User: The target is a RimJ/RimL family protein N-acetyltransferase from Lewinellaceae: MALQPPLETERLYLRKATPDDAHFFLALLTSKGWLDNIGDRGVYTLADAKKYLEEKILPGYQVPGQGTMLCVLKSDGTIIGNTGIYDRPGLDLKDFGFAFLEAFHGQGYAFEASVANLAYAKSHGINELLAITLPTNGPSLRLLGRLGFEREKMIRLEGDPEELVLLRRTSNTTT

The starting antibody Fv, numbered sequentially along each chain, is: VH: DVQLQESGPSLVKPSQTLSLTCSVTGDSVRIGFWSWIRKFPGNRLEYMGYVNLYGETYYNPSLKSRISITRDTSKNQYYLDLNSVTTEDTATYYCANLNEYYWGQGTLVTVSA VL: DIVLTQSPATLSVTPGNSVSLSCRASQSIGEKLHWYQQKSHESPRLLIKYASERASGIPSRFRGRGRGTRFRLSINSVETEDFGMYFCQQTNKLLATFGGGTKLEIK

This is the structural model for those sequences.
């Protein structure tokens, strides 16, 4: 049976983004962790964040089992991060990603959310995923390893000066 | 009808800490990005920094060792502390939310012996 | 840092005449430039956002244009309430920076 958002975990709800979530995206995309490890997306005002939502986030929901899931604390409704599955130019399969605000690192939230999002993807027939990250992003590499992603090779995406680690996961590796 | 109102001392001695309060009505400091901006006597505007909805801060590098911006969501206020002031810190100080284009009326702070 | 250079520093005009103010950015900022008016003892008032979009309630005599590094604010048929300081501001990078201002004064 195919899962549908909102997804529920021990501490989180995972839901689709709406246009009303622009402040979260502005905070995330201007955070040091995002700028250092993911990259500058030109989002520095609320108007930029609203445009980013409309152009880069909301369209992804037209394909079942993928798109950005906002991670919301059950305790107080705070949006603390996201995890998503995307069609990225330059990759031959969908890729998996996550990003959380710094205050919520190191508390198991990213793993908890990722397990739920991967189950959601599997329930819609998405059984094989890639992930990419900087080789210097130790926390991301460790989390991906725990989720069953295995390092495959280094790649360079067109127009990107940085080499990235490519990892692969098949859904029967953990469940 | 959102209003931002600065309050604090109008005169501060060199080497002391300048402390200002921004009181916000009509909107909540729990949401958005809340800033301090100052205008020097020669009409030069300087963006000092902000605190956001997660309590995270970003400061102008020229002020980084001296500036602190904090908030108190229960009072719907946010604050500027600028340490070790000199006469070059004499300016009109504004609180602002530039994403919503809100500005306070400004408060002149003079730093002199 | 993105430096904004405004010219002229002072512009004297007889009410009824038209003026144009310039703002130049040290690097391309697309259309992420905004114009403010500030009268004595008042806070800045937003006139134009994103190079050309008038803010709510701003008269049509105010017109912005430009892209990249060169921007202009035009005021057609200046009125007595238009005298004061005009600043440009960029939001292409953190933190926002401001131009040095143009003083519009009566001739």
């Amino acid at each position: 049976m195919a899962l549908q958002p909102p997804l529920e975990t021990e501490r989180l709800y995972l839901r689709k983004a709406t246009p009303d979530d622009a402040h979260f995206f502005l905070a995330l995309l201007t955070s040091k962790g995002w700028l250092d490890n993911i990259g500058d997306r030109g989002v520095y005002t609320l108007a930029d964040a609203k445009k980013y939502l409309e152009e880069k986030i909301l369209p992804g929901y037209q394909v079942p089992g993928q798109g950005t899931m906002l991670c919301v604390l059950k305790s107080d409704g705070t949006i603390i991060g996201n995890t998503g599955i995307y069609d990225r130019p330059g990759l031959d399969l969908k890729d998996f990603g996550f990003a959380f605000l710094e205050a919520f690192h190191g508390q198991g939230y990213a793993f908890e959310a990722s397990v739920a999002n991967l189950a959601y993807a599997k329930s819609h027939g998405i059984n094989e995923l890639l992930a990419i990250t900087l080789p210097t992003n130790g926390p991301s590499l460790r989390l991906l390893g725990r989720l069953g992603f295995e390092r495959e090779k280094m790649i360079r995406l067109e127009g990107d000066p940085e080499e990235l680690v490519l990892l692969r996961r098949t859904s029967n590796t953990t469940t | 009808d959102v209003q931002l109102q600065e309050s604090g001392p109008s005169l501060v001695k060199p080497s002391q800490t300048l402390s200002l309060t921004c009181s916000v009505t009509g909107d909540s400091v729990r949401i958005g990005f809340w800033s301090w901006i100052r205008k020097f006597p020669g009409n030069r505007l300087e963006y000092m920094g902000y605190v956001n909805l997660y309590g995270e801060t970003y400061y102008n590098p020229s002020l980084k060792s001296r500036i602190s911006i904090t908030r108190d969501t229960s009072k719907n206020q946010y604050y500027l502390d600028l340490n070790s002031v000199t006469t070059e810190d004499t300016a009109t100080y504004y609180c602002a939310n530039l994403n919503e284009y809100y500005w306070g009326q400004g408060t002149l702070v003079t730093v002199s012996a | 840092d993105i430096v904004l250079t405004q010219s002229p520093a002072t512009l004297s005009v007889t009410p009824g005449n038209s003026v144009s103010l310039s703002c130049r950015a040290s690097q391309s900022i697309g259309e992420k430039l905004h114009w403010y008016q500030q009268k004595s003892h008042e806070s800045p008032r937003l006139l134009i956002k994103y190079a050309s979009e008038r803010a709510s309630g701003i008269p049509s005599r105010f017109r912005g244009r430009g892209r990249g590094t060169r921007f202009r604010l035009s005021i057609n048929s200046v009125e007595t309430e238009d005298f004061g300081m005009y600043f440009c501001q960029q939001t292409n990078k953190l933190l926002a920076t401001f131009g040095g201002g143009t003083k519009l004064e009566i001739k």

Reply: Every structure and binding outcome here comes from computational prediction, not measurement.

User: In the first round, does light-chain N92->M + L94->M weaken the hold on the target?

Reply: No, the predicted hold becomes firmer, and this becomes the reference. Position 92 still grazes target Y44, and 94 still rests against target T30 and Y44, while light-chain K93 loses its salt bridge to target D40. These contacts don't explain the gain or single out either change.

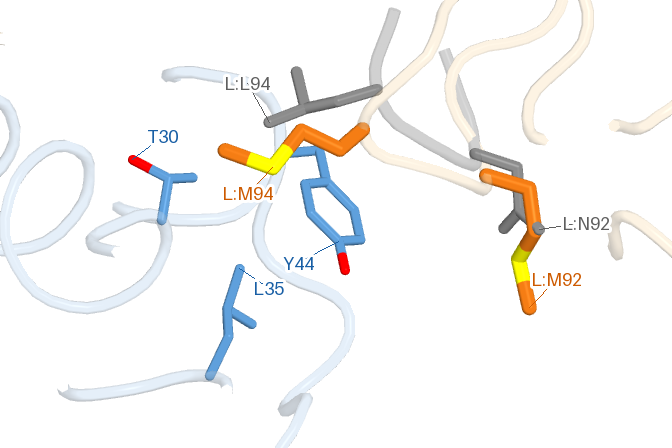
Light-chain N92->M + L94->M near target T30, L35 and Y44, with old side chains gray, new ones orange and target residues blue. Throughout, dashed lines are the polar contacts of just the one model drawn; the text follows the consensus of the predictions, so the two can differ.

User: Does light-chain T91->S leave binding unchanged?

Reply: Yes, predicted binding is about the same, so T91 stays. Threonine sits against target T45, whereas serine only brushes Y44, T45 and D48. The extra methyl group seems to contribute little.

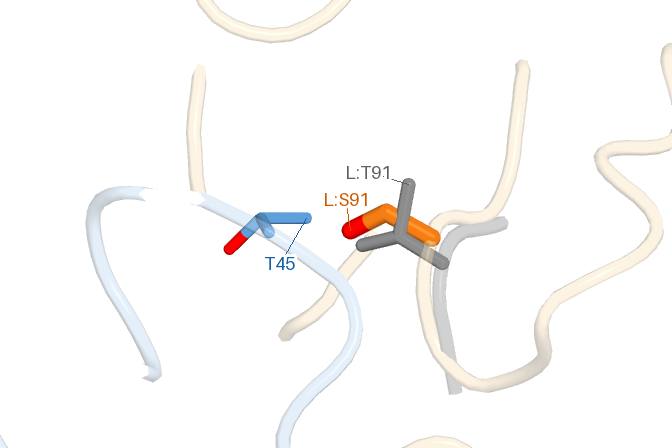
Light-chain T91->S beside target T45.

User: Would you keep heavy-chain F33->Y or drop it?

Reply: Drop it; predicted binding suffers badly. Phenylalanine lies against target L26 and A27, on a helix. An added hydroxyl may suit this nonpolar patch poorly, but the variant has no reliable pose to inspect.

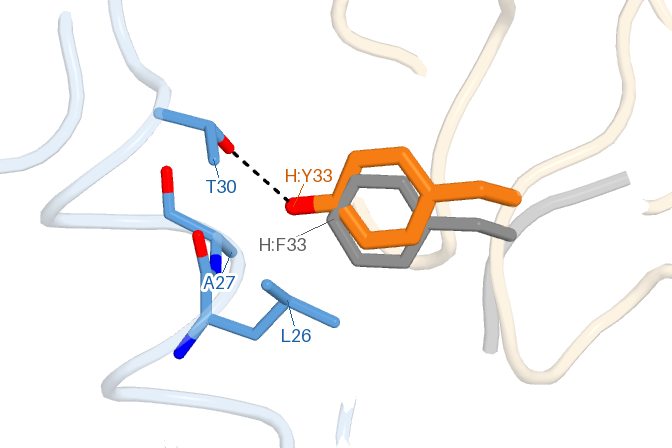
Heavy-chain F33->Y with target L26, A27 and T30.

User: Does heavy-chain N99->D loosen the hold?

Reply: No, the modelled hold tightens, and D99 joins the reference. Both residues touch target T45 and L46 and hydrogen-bond to the L46 backbone. A carboxylate may accept that bond more strongly, as it often does at the start of a helix.

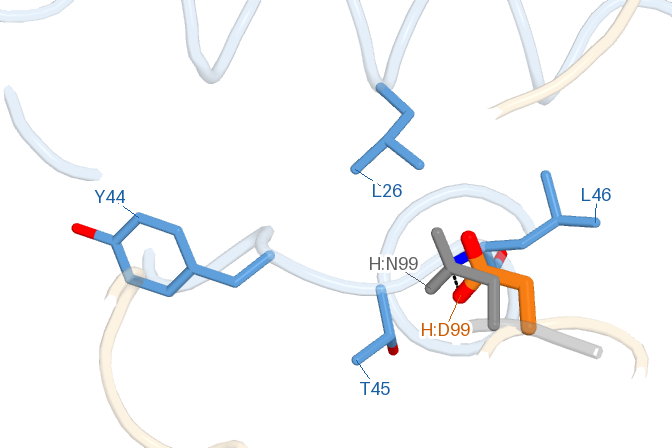
Heavy-chain N99->D near target Y44, T45 and L46.

User: Is binding unchanged by the reversal, light-chain M94->L?

Reply: Yes, computed binding barely moves, and M94 stays. Either hydrophobic side chain covers target T30 and Y44, suggesting that the first round's gain comes mainly from position 92.

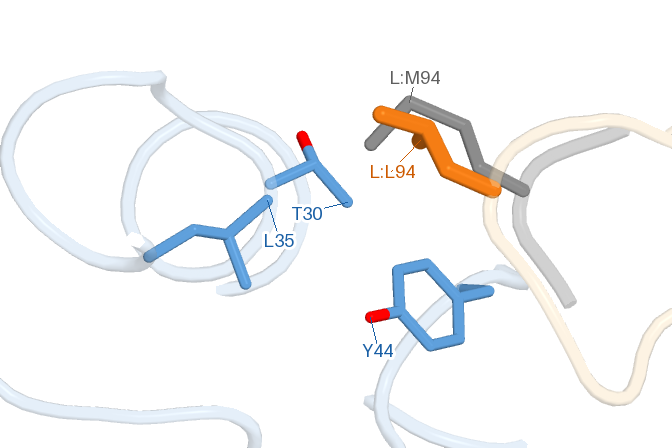
Light-chain M94->L with target T30, L35 and Y44.

User: Would you keep or drop heavy-chain F33->L?

Reply: Drop it; expected binding falls sharply. Leucine keeps target L26 but trades A27 for T30, and the binder shifts. Heavy-chain Y50 and N52 gain hydrogen bonds to the target backbone, but heavy-chain I31 leaves target H23, heavy-chain Y54 loses its bond to target I79, and light-chain Y50 leaves target A47. The flat ring probably helps set the binder's orientation.

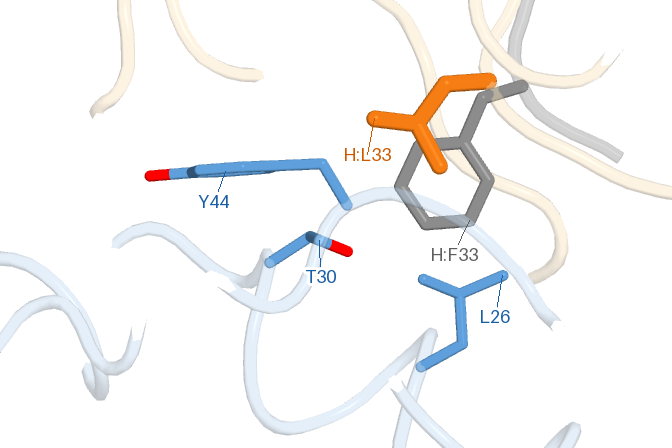
Heavy-chain F33->L near target L26, T30 and Y44, with the old binder overlaid on the new pose.

User: Does heavy-chain G32->D + Y50->I reduce the hold?

Reply: Yes, the predicted hold is reduced, so neither is kept. Where glycine skims target H23, aspartate presses against it and forms a hydrogen bond, while isoleucine gives up tyrosine's light touch on target T30. Despite some new contacts elsewhere, heavy-chain I31 and D99 lose their packing against target H23 and T45, respectively. Either change could be responsible.

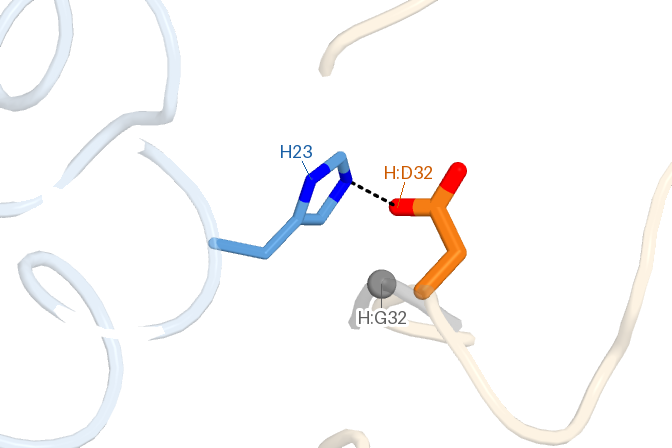
Heavy-chain G32->D beside target H23.

User: Does heavy-chain F33->L + E100->Q leave binding unchanged?

Reply: No, predicted binding goes down, and the reference stands. Position 33 moves from target L26 and A27 to T30 and Y44, and position 100 loses its faint contact with target L46. The binder shifts again, breaking the hydrogen bonds from heavy-chain Y54 and D99 to the target backbone. New bonds from heavy-chain Y50 and N52 apparently cannot compensate.

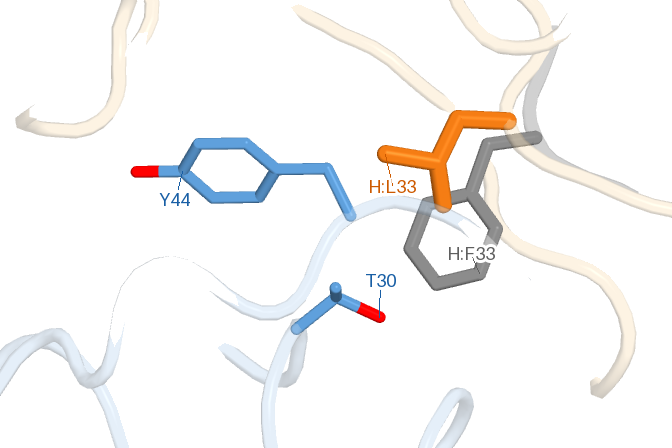
Heavy-chain F33->L near target T30 and Y44, with the old binder overlaid on the new pose.

User: Is heavy-chain I31->Q + D99->L one to keep or drop?

Reply: Drop it; modelled binding is far weaker. Glutamine loses isoleucine's contact with target H23. Leucine lies against target L26 and L46, but its side chain cannot replace aspartate's hydrogen bond. Both losses plausibly matter, though this round cannot separate them.

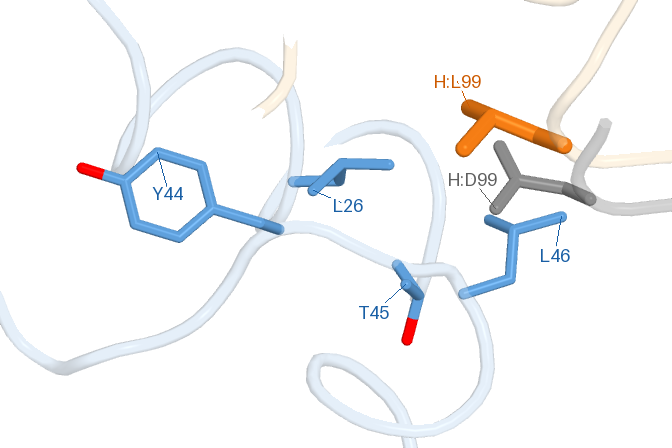
Heavy-chain D99->L among target L26, Y44, T45 and L46.

User: Does heavy-chain Y54->E weaken the grip?

Reply: Yes, the predicted grip is much weaker, so Y54 stays. Tyrosine nestles among target A27, I79, L101 and F104 and hydrogen-bonds to the I79 backbone. Glutamate yields no dependable pose, probably because a charged group is a poor substitute for a ring in this hydrophobic pocket.

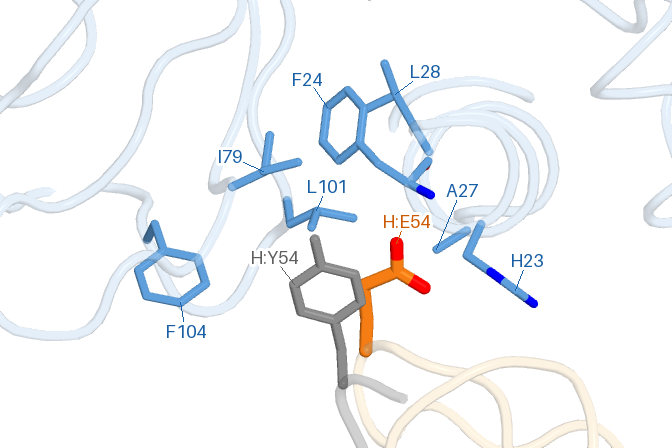
Heavy-chain Y54->E overlaid on the earlier pose, near target A27, I79, L101 and F104.

User: Does binding stay the same with light-chain K93->R?

Reply: Yes, it is predicted to be about level, and K93 remains. Both positively charged residues merely graze target Y44, so the swap appears to offer nothing new.

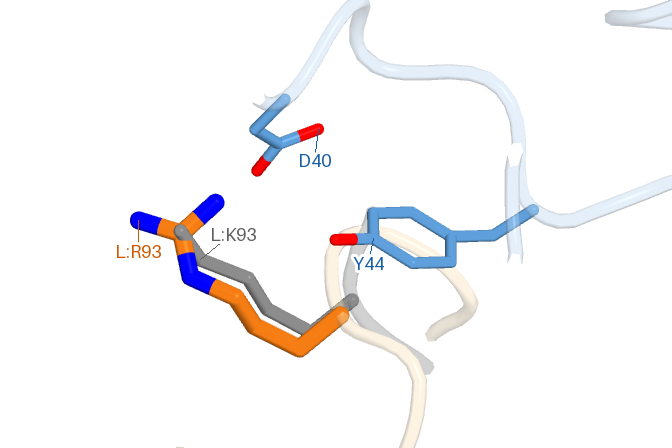
Light-chain K93->R with target D40 and Y44.

User: Would you keep heavy-chain Y54->S + light-chain T91->I?

Reply: No, drop it; computed binding suffers greatly, and no trustworthy pose emerges. Serine is probably too small to fill tyrosine's pocket, and isoleucine might crowd target T45 where threonine fits. Their separate effects are unknown.

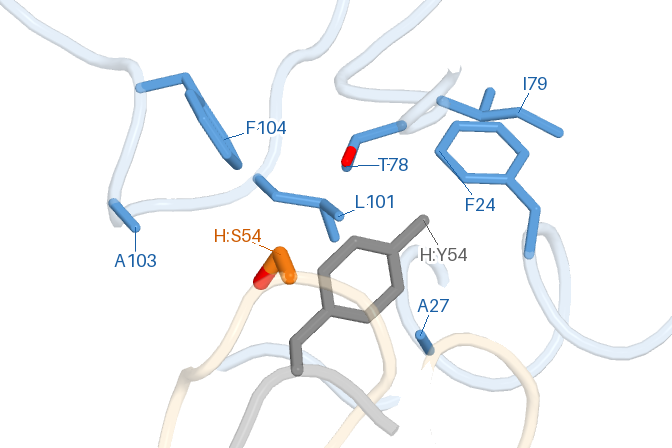
Heavy-chain Y54->S with target A27, I79, L101 and F104.

User: Does heavy-chain E100->Q alone reduce the hold?

Reply: Yes, the expected hold drops steeply, so E100 stays. Both residues only skim target L46, and heavy-chain D99 loses its packing against target T45. That hardly explains so large a fall, though the lost charge may matter. The penalties also don't add up simply: this change and heavy-chain F33->L each fare worse alone than together.

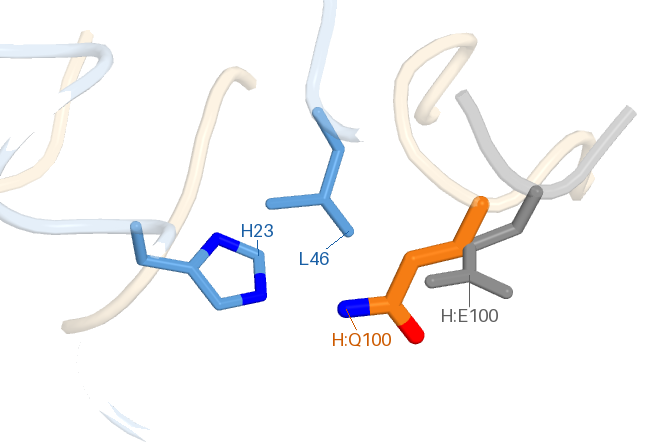
Heavy-chain E100->Q near target H23 and L46.

User: Does light-chain M92->V leave binding as it is?

Reply: No, predicted binding goes down, and valine is discarded. Both residues just brush target Y44, so contacts don't explain it. Valine's branching close to the backbone might constrain the loop.

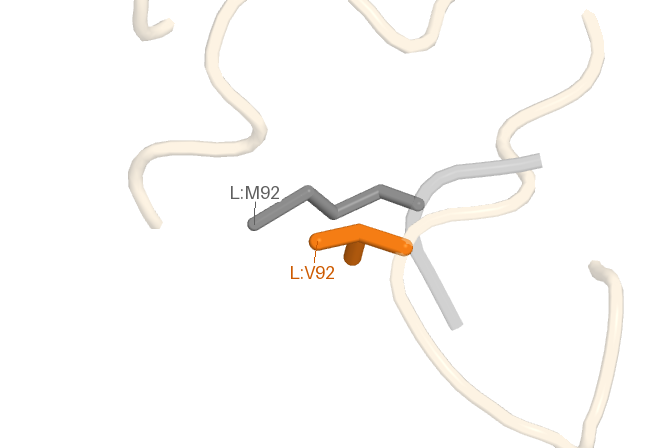
Light-chain M92->V, with no target residue close enough to draw.

User: Would you keep or drop light-chain M92->G?

Reply: Keep it; predicted binding improves, making this the reference. The marginal contact with target Y44 persists. With glycine ahead of methionine and valine behind, backbone freedom may matter more here than side-chain contact.

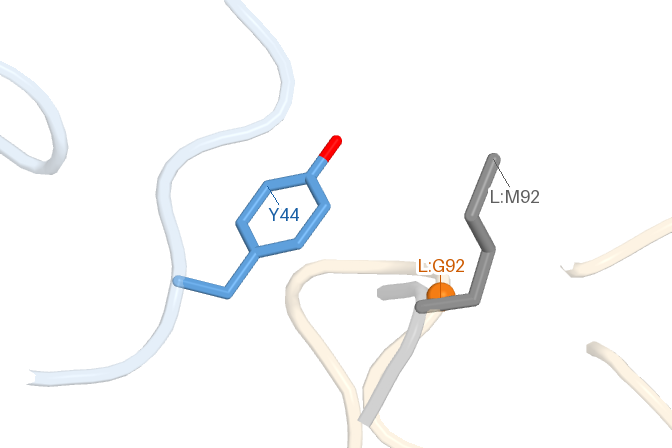
Light-chain M92->G near target Y44.

User: On this reference, does heavy-chain F33->Y reduce the hold?

Reply: Yes, the modelled hold is reduced, so F33 stays. Tyrosine hydrogen-bonds to target T30 and the backbone of L26 and A27, and still leans on L26, but loses the packing against A27. The new bonds may not repay the cost of taking a hydroxyl out of water.

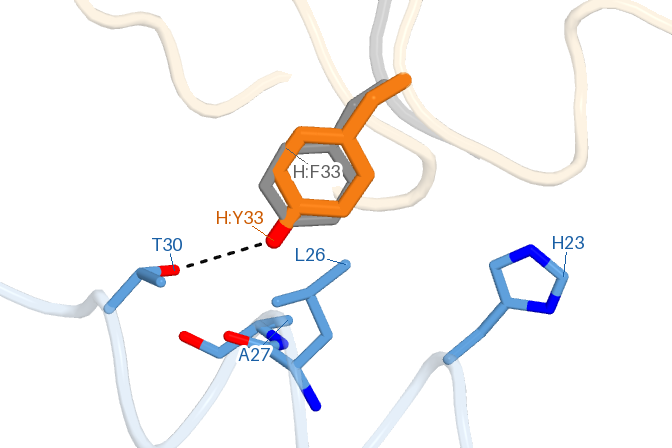
Heavy-chain F33->Y beside target L26, A27 and T30.

User: Which design comes out best overall?

Reply: The one carrying heavy-chain N99->D + light-chain N92->G + light-chain L94->M. It is predicted to bind far better than the start, with a confidently modelled interface: VH: DVQLQESGPSLVKPSQTLSLTCSVTGDSVRIGFWSWIRKFPGNRLEYMGYVNLYGETYYNPSLKSRISITRDTSKNQYYLDLNSVTTEDTATYYCANLDEYYWGQGTLVTVSA VL: DIVLTQSPATLSVTPGNSVSLSCRASQSIGEKLHWYQQKSHESPRLLIKYASERASGIPSRFRGRGRGTRFRLSINSVETEDFGMYFCQQTGKMLATFGGGTKLEIK

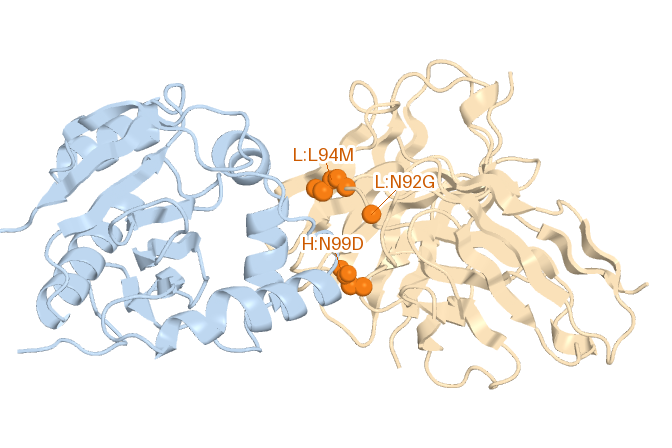
The whole final complex, with the target pale blue, the binder pale orange and side chains that differ from the start as orange spheres.

User: What does this target want from a binder?

Reply: The predictions favor three heavy-chain anchors: phenylalanine at 33 against target L26 and A27, tyrosine at 54 in the hydrophobic pocket around target I79, L101 and F104, and aspartate at 99 bonding to the target L46 backbone. They also favor glutamate at heavy-chain 100, despite its slight contact.

Around these, heavy-chain I31 and L53 cover target H23, light-chain K32 pairs with target D48 and bonds to the G42 backbone, and light-chain Y50 meets target T45 and A47, although none is changed in isolation. In the light chain, the predictions favor glycine at 92 and accept threonine or serine at 91, lysine or arginine at 93, and leucine or methionine at 94.

They disfavor adding a hydroxyl or removing the ring at heavy-chain 33, glutamate at heavy-chain 54, glutamine at heavy-chain 100 and valine at light-chain 92. Extra hydrogen bonds do not improve predicted binding here when they cost the anchors their contacts.